# Fitting a nanobody to the helices of a PucR family regulator

A helical surface that mixes charged and greasy side chains poses an awkward chemical problem. Covering its leucines and isoleucines means also crowding its glutamates, aspartates and arginines, which give up their water reluctantly. Our target, a PucR family transcriptional regulator from Mycobacteriales (possibly just one domain of it), has such a surface, and our binder is a 113-residue nanobody. Every structure and binding effect described here is a computed prediction, with no measurement behind it.

Target sequence: MPLVLVHAPDAARGLAEAVLGPVLELPGEDRDTLLETLDQWFDCGGSNTEVAQRLNYHRNTIHQRLRRIETLTGRRCADPKSAAELYIALRAIRLDS

Starting nanobody: DVQLQASGGGSVQAGGSLRLSCVASQNIDRFYVLGWYRQVPGSQRERVALIFLRSPEYAGSVEGRFTISRDNAKNSIYLQMNNLKPEDSAVYYCRADSFRGYWGQGTQVTVSS

Predicted structure:
């Protein structure tokens, strides 16, 4: 899948837009804060406590940011299928044509 | 539409330094990836440096020698290139990504031995 995204940049952009579009359209500081939170959430294996420690925020703040991503995207982090879509879209944002 | 104007290229001897600039026609806060790429004739364009979510990343061949930065007040992205080598000679392009990717015009960097 990562190899497919490297070789199909228009598809990668389409995926990112379809899944993360509402987040990507936010003002830059808001957008980057939510994307950073989501990126760290995956790196921390889904542990809000660990994300809070790494980013130096209260756990409730991390919870609220993740809930906001879920509301904006219609995808729940606790649902493995939805989480996979969020992860792939997040990785697709970095890909370049 | 977004326009990117790259500048700062030129000729320099090996070991020298250059600073590339790229000015955007819009507020660069809207972009989630900002970067510099380079291309020599007959080769594919290669990534040199980018900023993703506040974090800079570098190609291995330039790490420790090049520094990417941004200045939101000037809508500008920079590439400080130190300890230049002949293999760094290329046309350098800036790029900014949102839902669309935008490229600057190239600026030529030539490093003579």
């Amino acid at each position: 899948m990562p190899l497919v995204l490297v070789h199909a940049p228009d598809a990668a952009r389409g995926l990112a837009e379809a899944v993360l579009g509402p987040v990507l359209e936010l003002p830059g500081e808001d957008r980057d804060t939510l994307l950073e939170t989501l990126d760290q959430w995956f790196d921390c294996g889904g542990s809000n406590t660990e994300v809070a420690q790494r980013l130096n925020y209260h756990r409730n703040t991390i919870h609220q940011r993740l809930r906001r991503i879920e509301t904006l995207t219609g995808r729940r982090c606790a649902d493995p299928k939805s989480a996979a879509e969020l992860y792939i879209a997040l990785r697709a944002i970095r890909l370049d044509s | 539409d977004v326009q990117l104007q790259a500048s700062g290229g030129g000729s320099v001897q090996a070991g020298g330094s250059l600073r590339l600039s790229c000015v955007a026609s819009q507020n660069i806060d809207r972009f989630y990836v900002l970067g510099w790429y380079r291309q020599v004739p007959g080769s594919q364009r290669e990534r040199v440096a980018l900023i993703f979510l506040r974090s800079p990343e570098y190609a291995g061949s330039v790490e420790g020698r090049f520094t990417i930065s941004r200045d939101n007040a000037k809508n500008s992205i920079y590439l400080q290139m130190n300890n230049l080598k002949p293999e760094d000679s290329a046309v350098y392009y800036c790029r900014a990504d949102s839902f669309r990717g935008y490229w600057g015009q190239g600026t030529q960097v030539t490093v003579s031995s």

Residues are numbered sequentially along each chain, not by an antibody scheme. In each round, a script mutates the best nanobody so far, which we call the current lead. The starting design has no reliably modelled position on the target.

Round 1. The predicted effect of F31T+Y32N on binding, judged against the starting design, is a reduction. Two aromatic side chains in CDR1 become small and polar. Neither design docks convincingly, so there are no contacts to explain the difference, and the start remains the current lead.

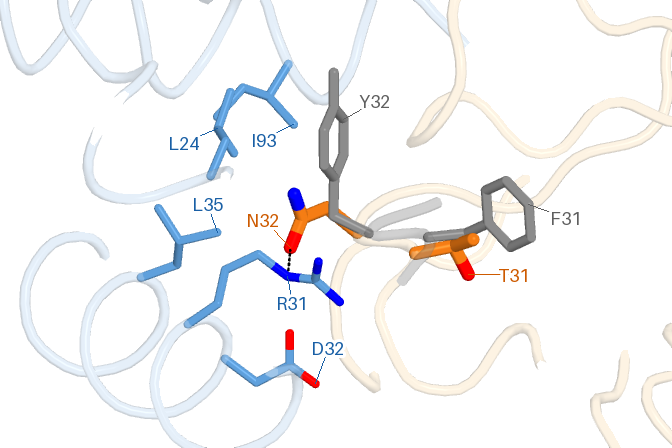
F31T+Y32N near target L24, R31, D32, L35 and I93, with old side chains in gray, new ones in orange and target residues in blue. Dashes in these pictures mark polar contacts in a single prediction; the text follows the consensus of the predictions, so the two can differ.

Round 2. The D29S+L53A variant is expected to gain a great deal of affinity, and it becomes the current lead. A definite complex emerges: the backbone of S29 in CDR1 hydrogen-bonds to target R31, while A53 in CDR2 sits against target D32, L35 and E36. Removing an acid may suit this acidic neighborhood, and alanine may fit where leucine is too bulky, but we cannot divide the credit.

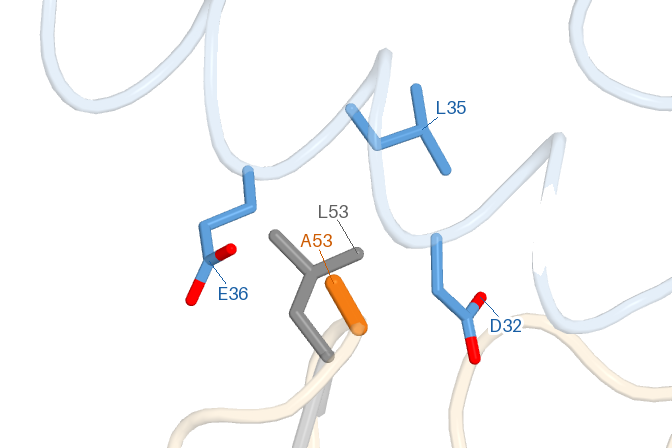
L53A beside target D32, L35 and E36.

Round 3. After Y32Q+R95T, the binder is predicted to show a large loss in affinity relative to the current lead. The model can no longer place it with confidence. In the lead, the Y32 ring rests against target L24, R31 and I93, a largely nonpolar patch that glutamine probably covers poorly. R95, in CDR3, lies near the like-charged target R13. Either replacement could be responsible.

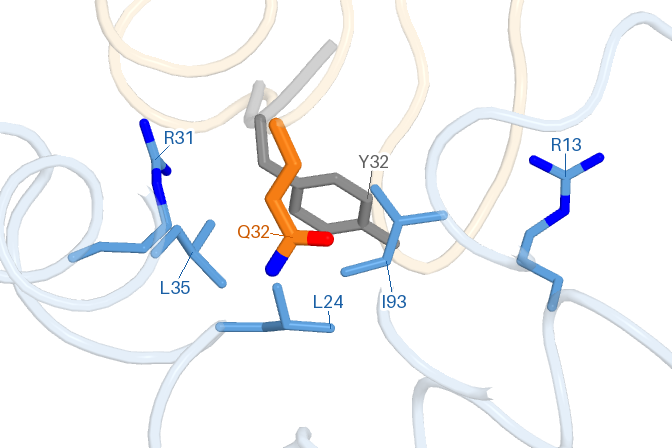
Y32Q overlaid on the earlier design's pose, with target L24, R31, L35 and I93.

Round 4. In the presence of S29F+R95Y, modelled binding appears greatly diminished. The docking becomes uncertain. S29 reaches target R31 through its backbone, which phenylalanine also has, so any harm there would presumably come from bulk or loop shape. Meanwhile, tyrosine removes the positive charge near target R13 with no sign of a reward.

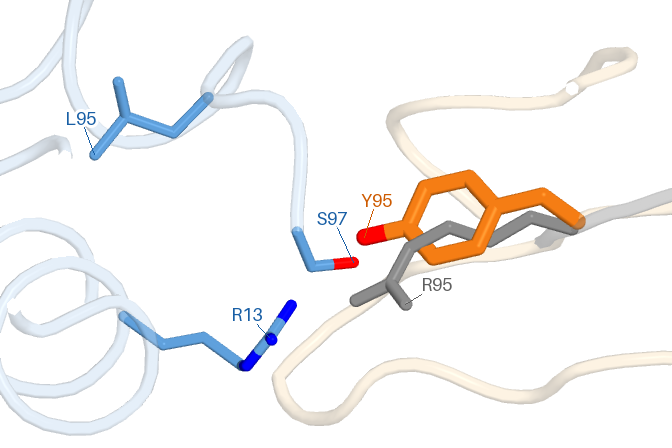
R95Y overlaid on the earlier design's pose, with target R13, L95 and S97.

Round 5. The computed effect of F52Y+F99D on binding is a steep reduction. The variant has no dependable binding position. In the lead, F52 in CDR2 lies against target L35, D39, I93 and R94, where an added hydroxyl may be hard to accommodate. F99 in CDR3 touches target E17, L24 and E25, so aspartate there would trade a greasy contact for an acid between acids.

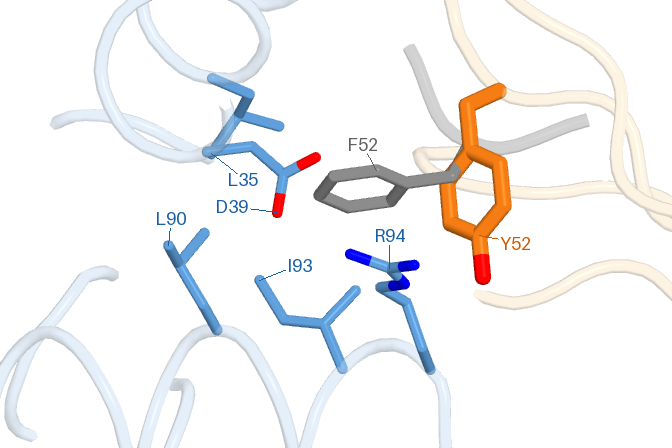
F52Y overlaid on the earlier design's pose, with target L35, D39, L90, I93 and R94.

Round 6. The Y32L+G101D variant is predicted to lose much of its affinity. Its placement is again unresolved. Leucine is hydrophobic but lacks the flat face that Y32 offers target L24, R31 and I93. G101 in CDR3 only grazes target R13, and although aspartate might pair with that arginine, replacing glycine can also strain a loop.

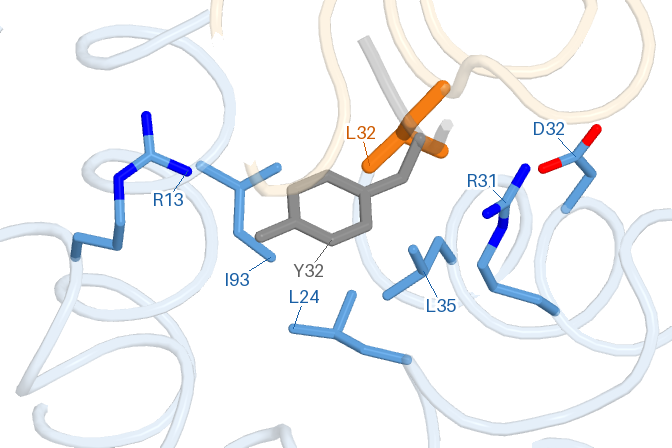
Y32L among target R13, L24, R31, D32, L35 and I93.

Round 7. After R95L alone, the binder is expected to show a large loss in affinity. No trustworthy complex remains, and this time a single mutation is responsible. That is surprising, because the only notable contact of R95 is an apparently repulsive approach to target R13. The contacts do not explain the result, though the arginine may help hold CDR3 in shape.

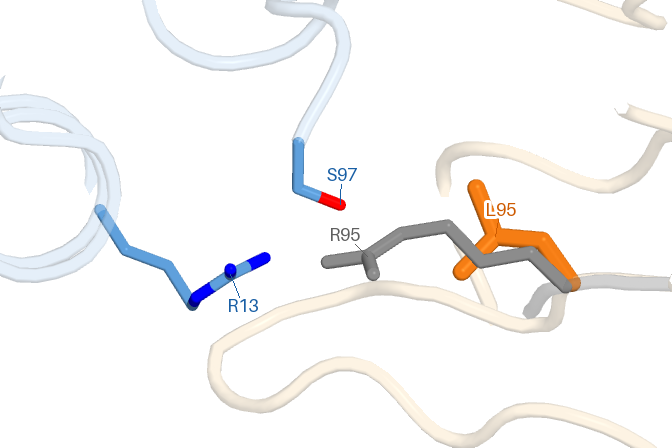
R95L overlaid on the earlier design's pose, with target R13 and S97.

Round 8. With A53L+F99I, predicted binding appears sharply diminished. The nanobody again lacks a settled position. Restoring leucine at 53 may crowd target D32, L35 and E36, which would agree with round 2. However, isoleucine also removes the F99 ring from target E17, L24 and E25, so the blame stays open.

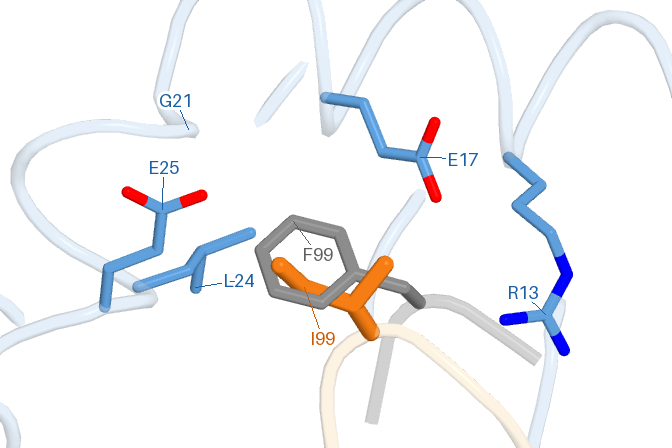
F99I with target R13, E17, G21, L24 and E25.

Round 9. The modelled effect of F52V+G101Y on binding is a large reduction. The complex loses its definition. Valine is probably too short to span the surface that F52 covers, from target L35 to I93 and R94. Tyrosine at 101 also puts a large ring where glycine merely brushes target R13.

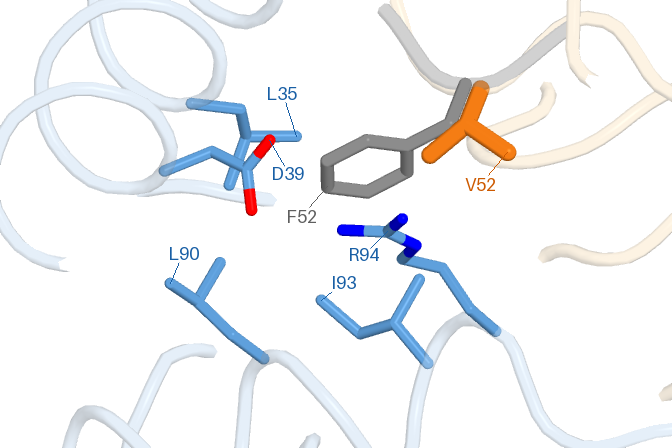
F52V overlaid on the earlier design's pose, with target L35, D39, L90, I93 and R94.

Round 10. The R95E+F99Y variant is expected to lose affinity heavily. On paper, glutamate could turn repulsion from target R13 into attraction, and tyrosine keeps a ring for target E17, L24 and E25. Yet no credible docking results. Since losing R95 is enough to do that in round 7, we learn little about tyrosine at 99.

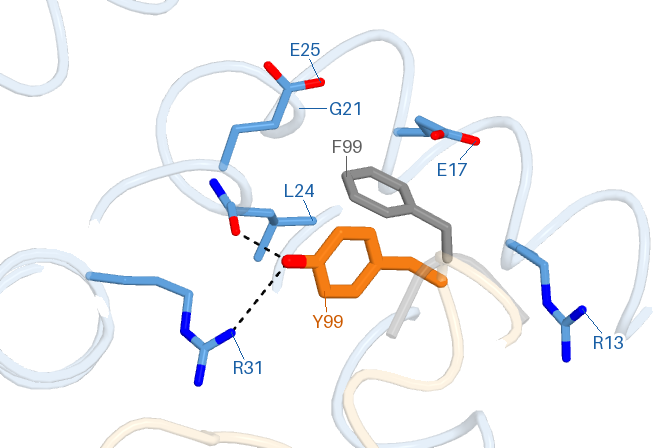
F99Y with target R13, E17, G21, L24, E25 and R31.

Round 11. After S98R, the binder is predicted to show a large gain in affinity, making this the current lead. Serine at this CDR3 position has no lasting contact with the target, whereas arginine hydrogen-bonds to the backbone of target L24. It also approaches the positive target R31. The longer reach, perhaps helped by the many acids on this face, seems to outweigh that repulsion.

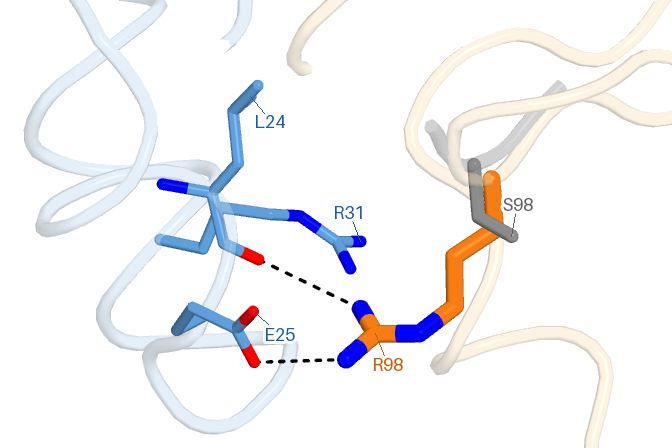
S98R with target L24, E25 and R31.

Round 12. In the presence of R30V+F99L, computed binding appears much diminished. V30 in CDR1 keeps the backbone hydrogen bond to target R31. L99, however, only skims target R13 and E17, giving up the ring's hold on target L24 and E25. Elsewhere, A53 trades target L35 for D32, R95 moves away from target R13, and binder D97 loses its salt bridge to that arginine. The missing ring is a plausible cause, though R30V may contribute.

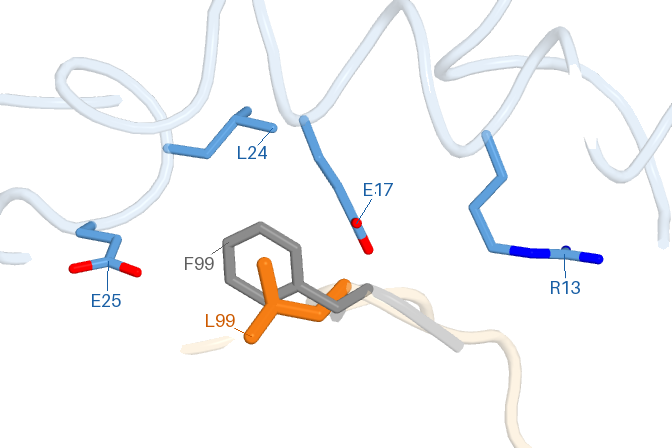
F99L with target R13, E17, L24 and E25.

Round 13. The predicted effect of R30Y on binding, judged against the current lead, is a reduction. The backbone bond to target R31 survives, but salt bridges disappear elsewhere, from binder R54 to target E29 and from binder D97 to target R13. R30 may therefore help indirectly, through its charge or by positioning the loops.

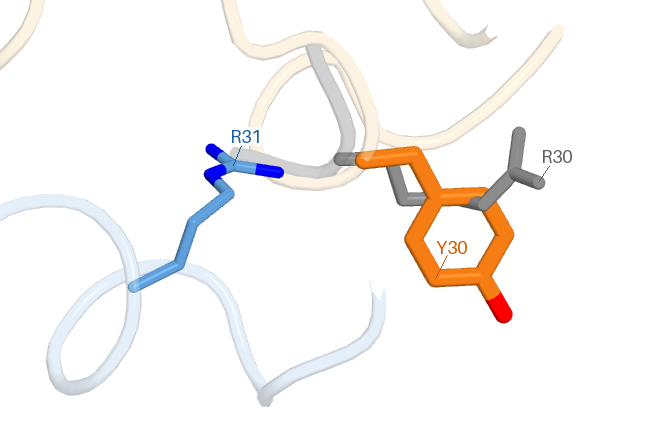
R30Y beside target R31.

Round 14. The R54N+R100W variant is predicted to lose considerable affinity. R54 in CDR2 forms salt bridges with target E29 and E36, hydrogen-bonds to target T33 and the E29 backbone, and leans on target D32. Short, neutral asparagine hardly reaches this acidic patch. In CDR3, W100 loses the faint contact of R100 with target R13. The nanobody shifts, parting binder R47 from the target R94 backbone and F99 from target E25. Losing R54 is the likelier cause, though it is not tested alone.

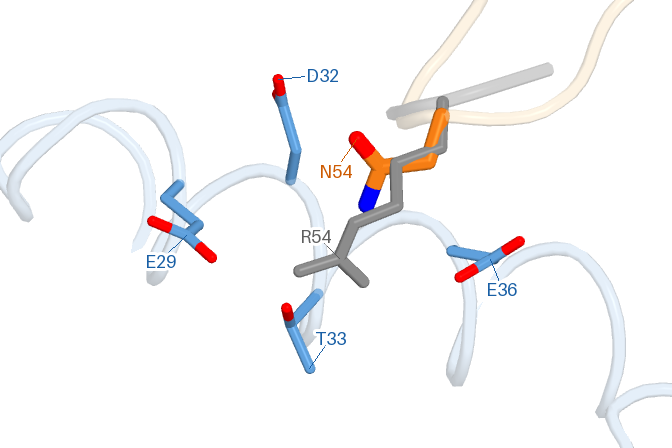
R54N facing target E29, D32, T33 and E36.

Round 15. After F52G+R54H, the binder is expected to show a severe loss in affinity. Its position becomes indeterminate. Glycine strips away the ring that covers target L35, D39, L90, I93 and R94. Histidine, shorter than arginine and mostly uncharged, is unlikely to bridge target E29 and E36.

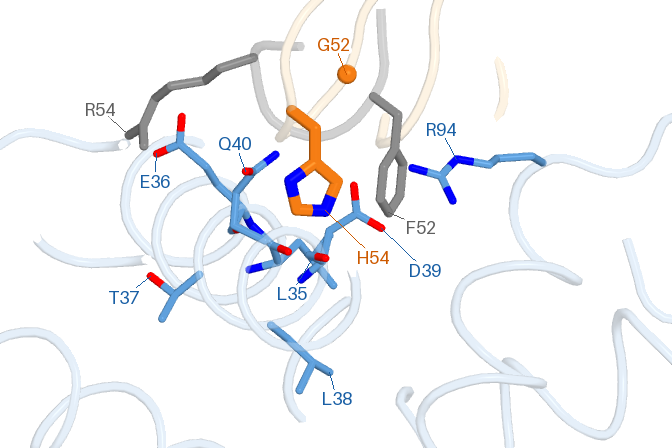
F52G+R54H overlaid on the earlier design's pose, with target L35, E36, D39, Q40 and R94.

Round 16. With R95S+R100E, modelled binding appears far weaker. In the lead, R95 lies near target R13 and against target D96, and R100 grazes R13, but neither replacement keeps a steady contact. As the nanobody shifts, F99 leaves target L24 for R13, A53 loses target L35, and the binder's D97 salt bridge breaks. Removing positive charge near an arginine again fails to help, perhaps because this face is acidic overall.

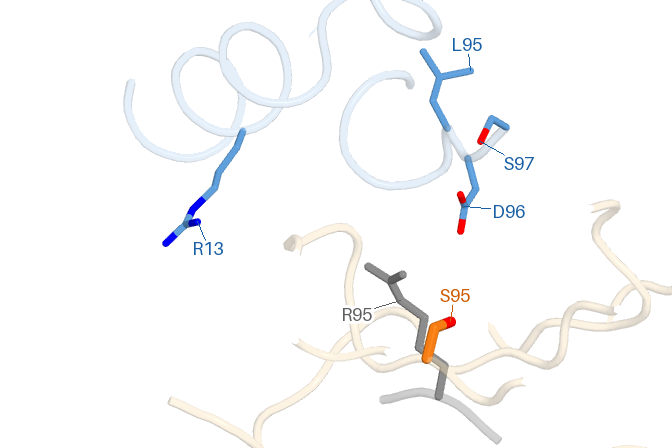
R95S with target R13, L95, D96 and S97.

Round 17. The predicted effect of V33G+D97T on binding is an improvement, and the variant becomes the current lead. In CDR1, a light touch from V33 to target I93 gives way to one from G33 to target S97. In CDR3, threonine gives up the salt bridge to target R13 and settles against target S97. Binder R47 and L50 now meet that serine too, and framework Y37 hydrogen-bonds to its backbone, although Y37 loses target D96 and A53 loses target E36. Together, the mutations seem to make room for the target's tail.

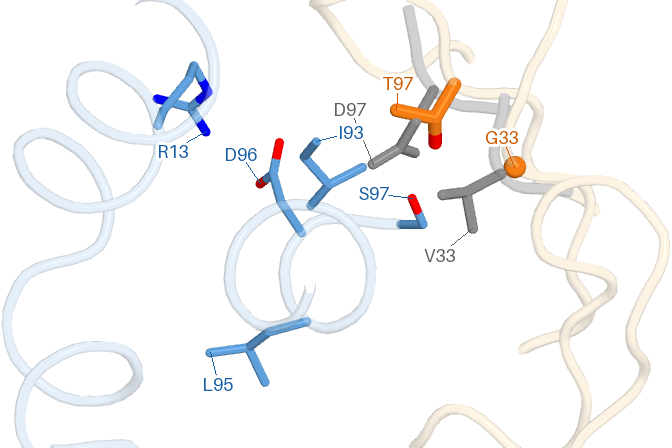
V33G+D97T with target R13, I93, L95, D96 and S97.

Round 18. The Y32Q+G33H variant is expected to lose a great deal of affinity. The model no longer supports a clear complex. Glutamine again takes the ring away from target L24, R31 and I93, while histidine may crowd the space beside target S97. Neither mutation is isolated.

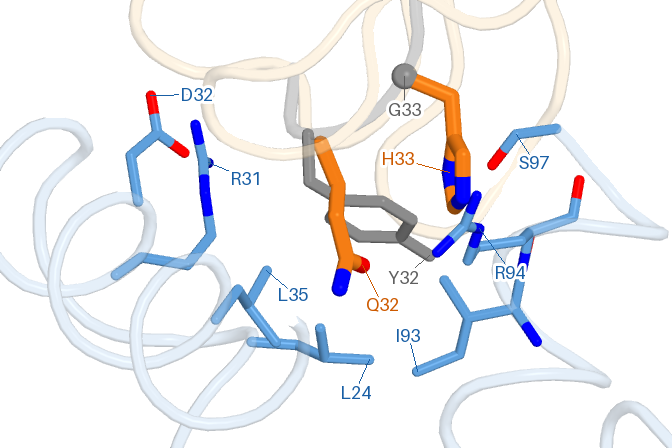
Y32Q+G33H overlaid on the earlier design's pose, with target L24, R31, L35, I93, R94 and S97.

The best design overall is the lead from round 17, carrying D29S+V33G+L53A+D97T+S98R. It has a confidently modelled interface and is predicted to bind far better than the start.

Final nanobody: DVQLQASGGGSVQAGGSLRLSCVASQNISRFYGLGWYRQVPGSQRERVALIFARSPEYAGSVEGRFTISRDNAKNSIYLQMNNLKPEDSAVYYCRATRFRGYWGQGTQVTVSS

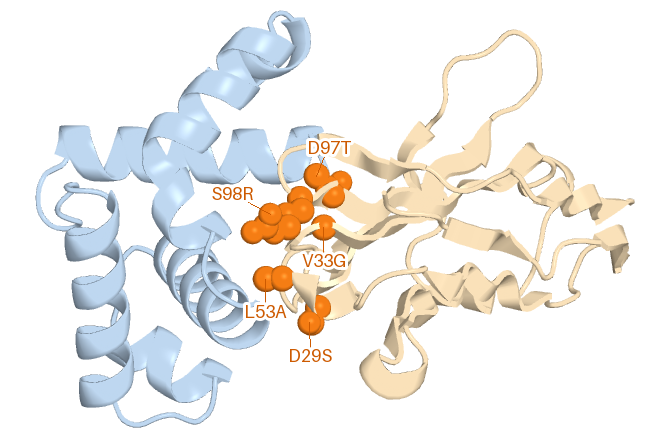
The final complex, with the target in pale blue, the binder in pale orange and side chains that differ from the start as orange spheres.

What does this target want? The predictions favor aromatic rings on its exposed nonpolar patches: binder Y32 on target L24, R31 and I93, F52 on target L90, I93 and R94, and F99 on target E17, L24 and E25. Every variant altering these rings fares worse, although each also carries a second mutation.

Around the rings, the predictions favor long, positive side chains. Binder R54 pairs with target E29 and E36, and single mutations support arginine at 30, 95 and 98. In the final model, R95 hydrogen-bonds to the target D96 backbone, while R98 stays near target R31 without its earlier bond to L24. The backbone of binder residues 29 to 31 holds target R31, and binder R47 and E57 engage target R94.

Small side chains are favored at binder positions 29, 33 and 53, along with neutral threonine at 97 against the target's tail, though all these arrive in pairs. The predictions argue against adding bulk at those small positions, trimming the rings, or removing an arginine merely because a like charge sits nearby.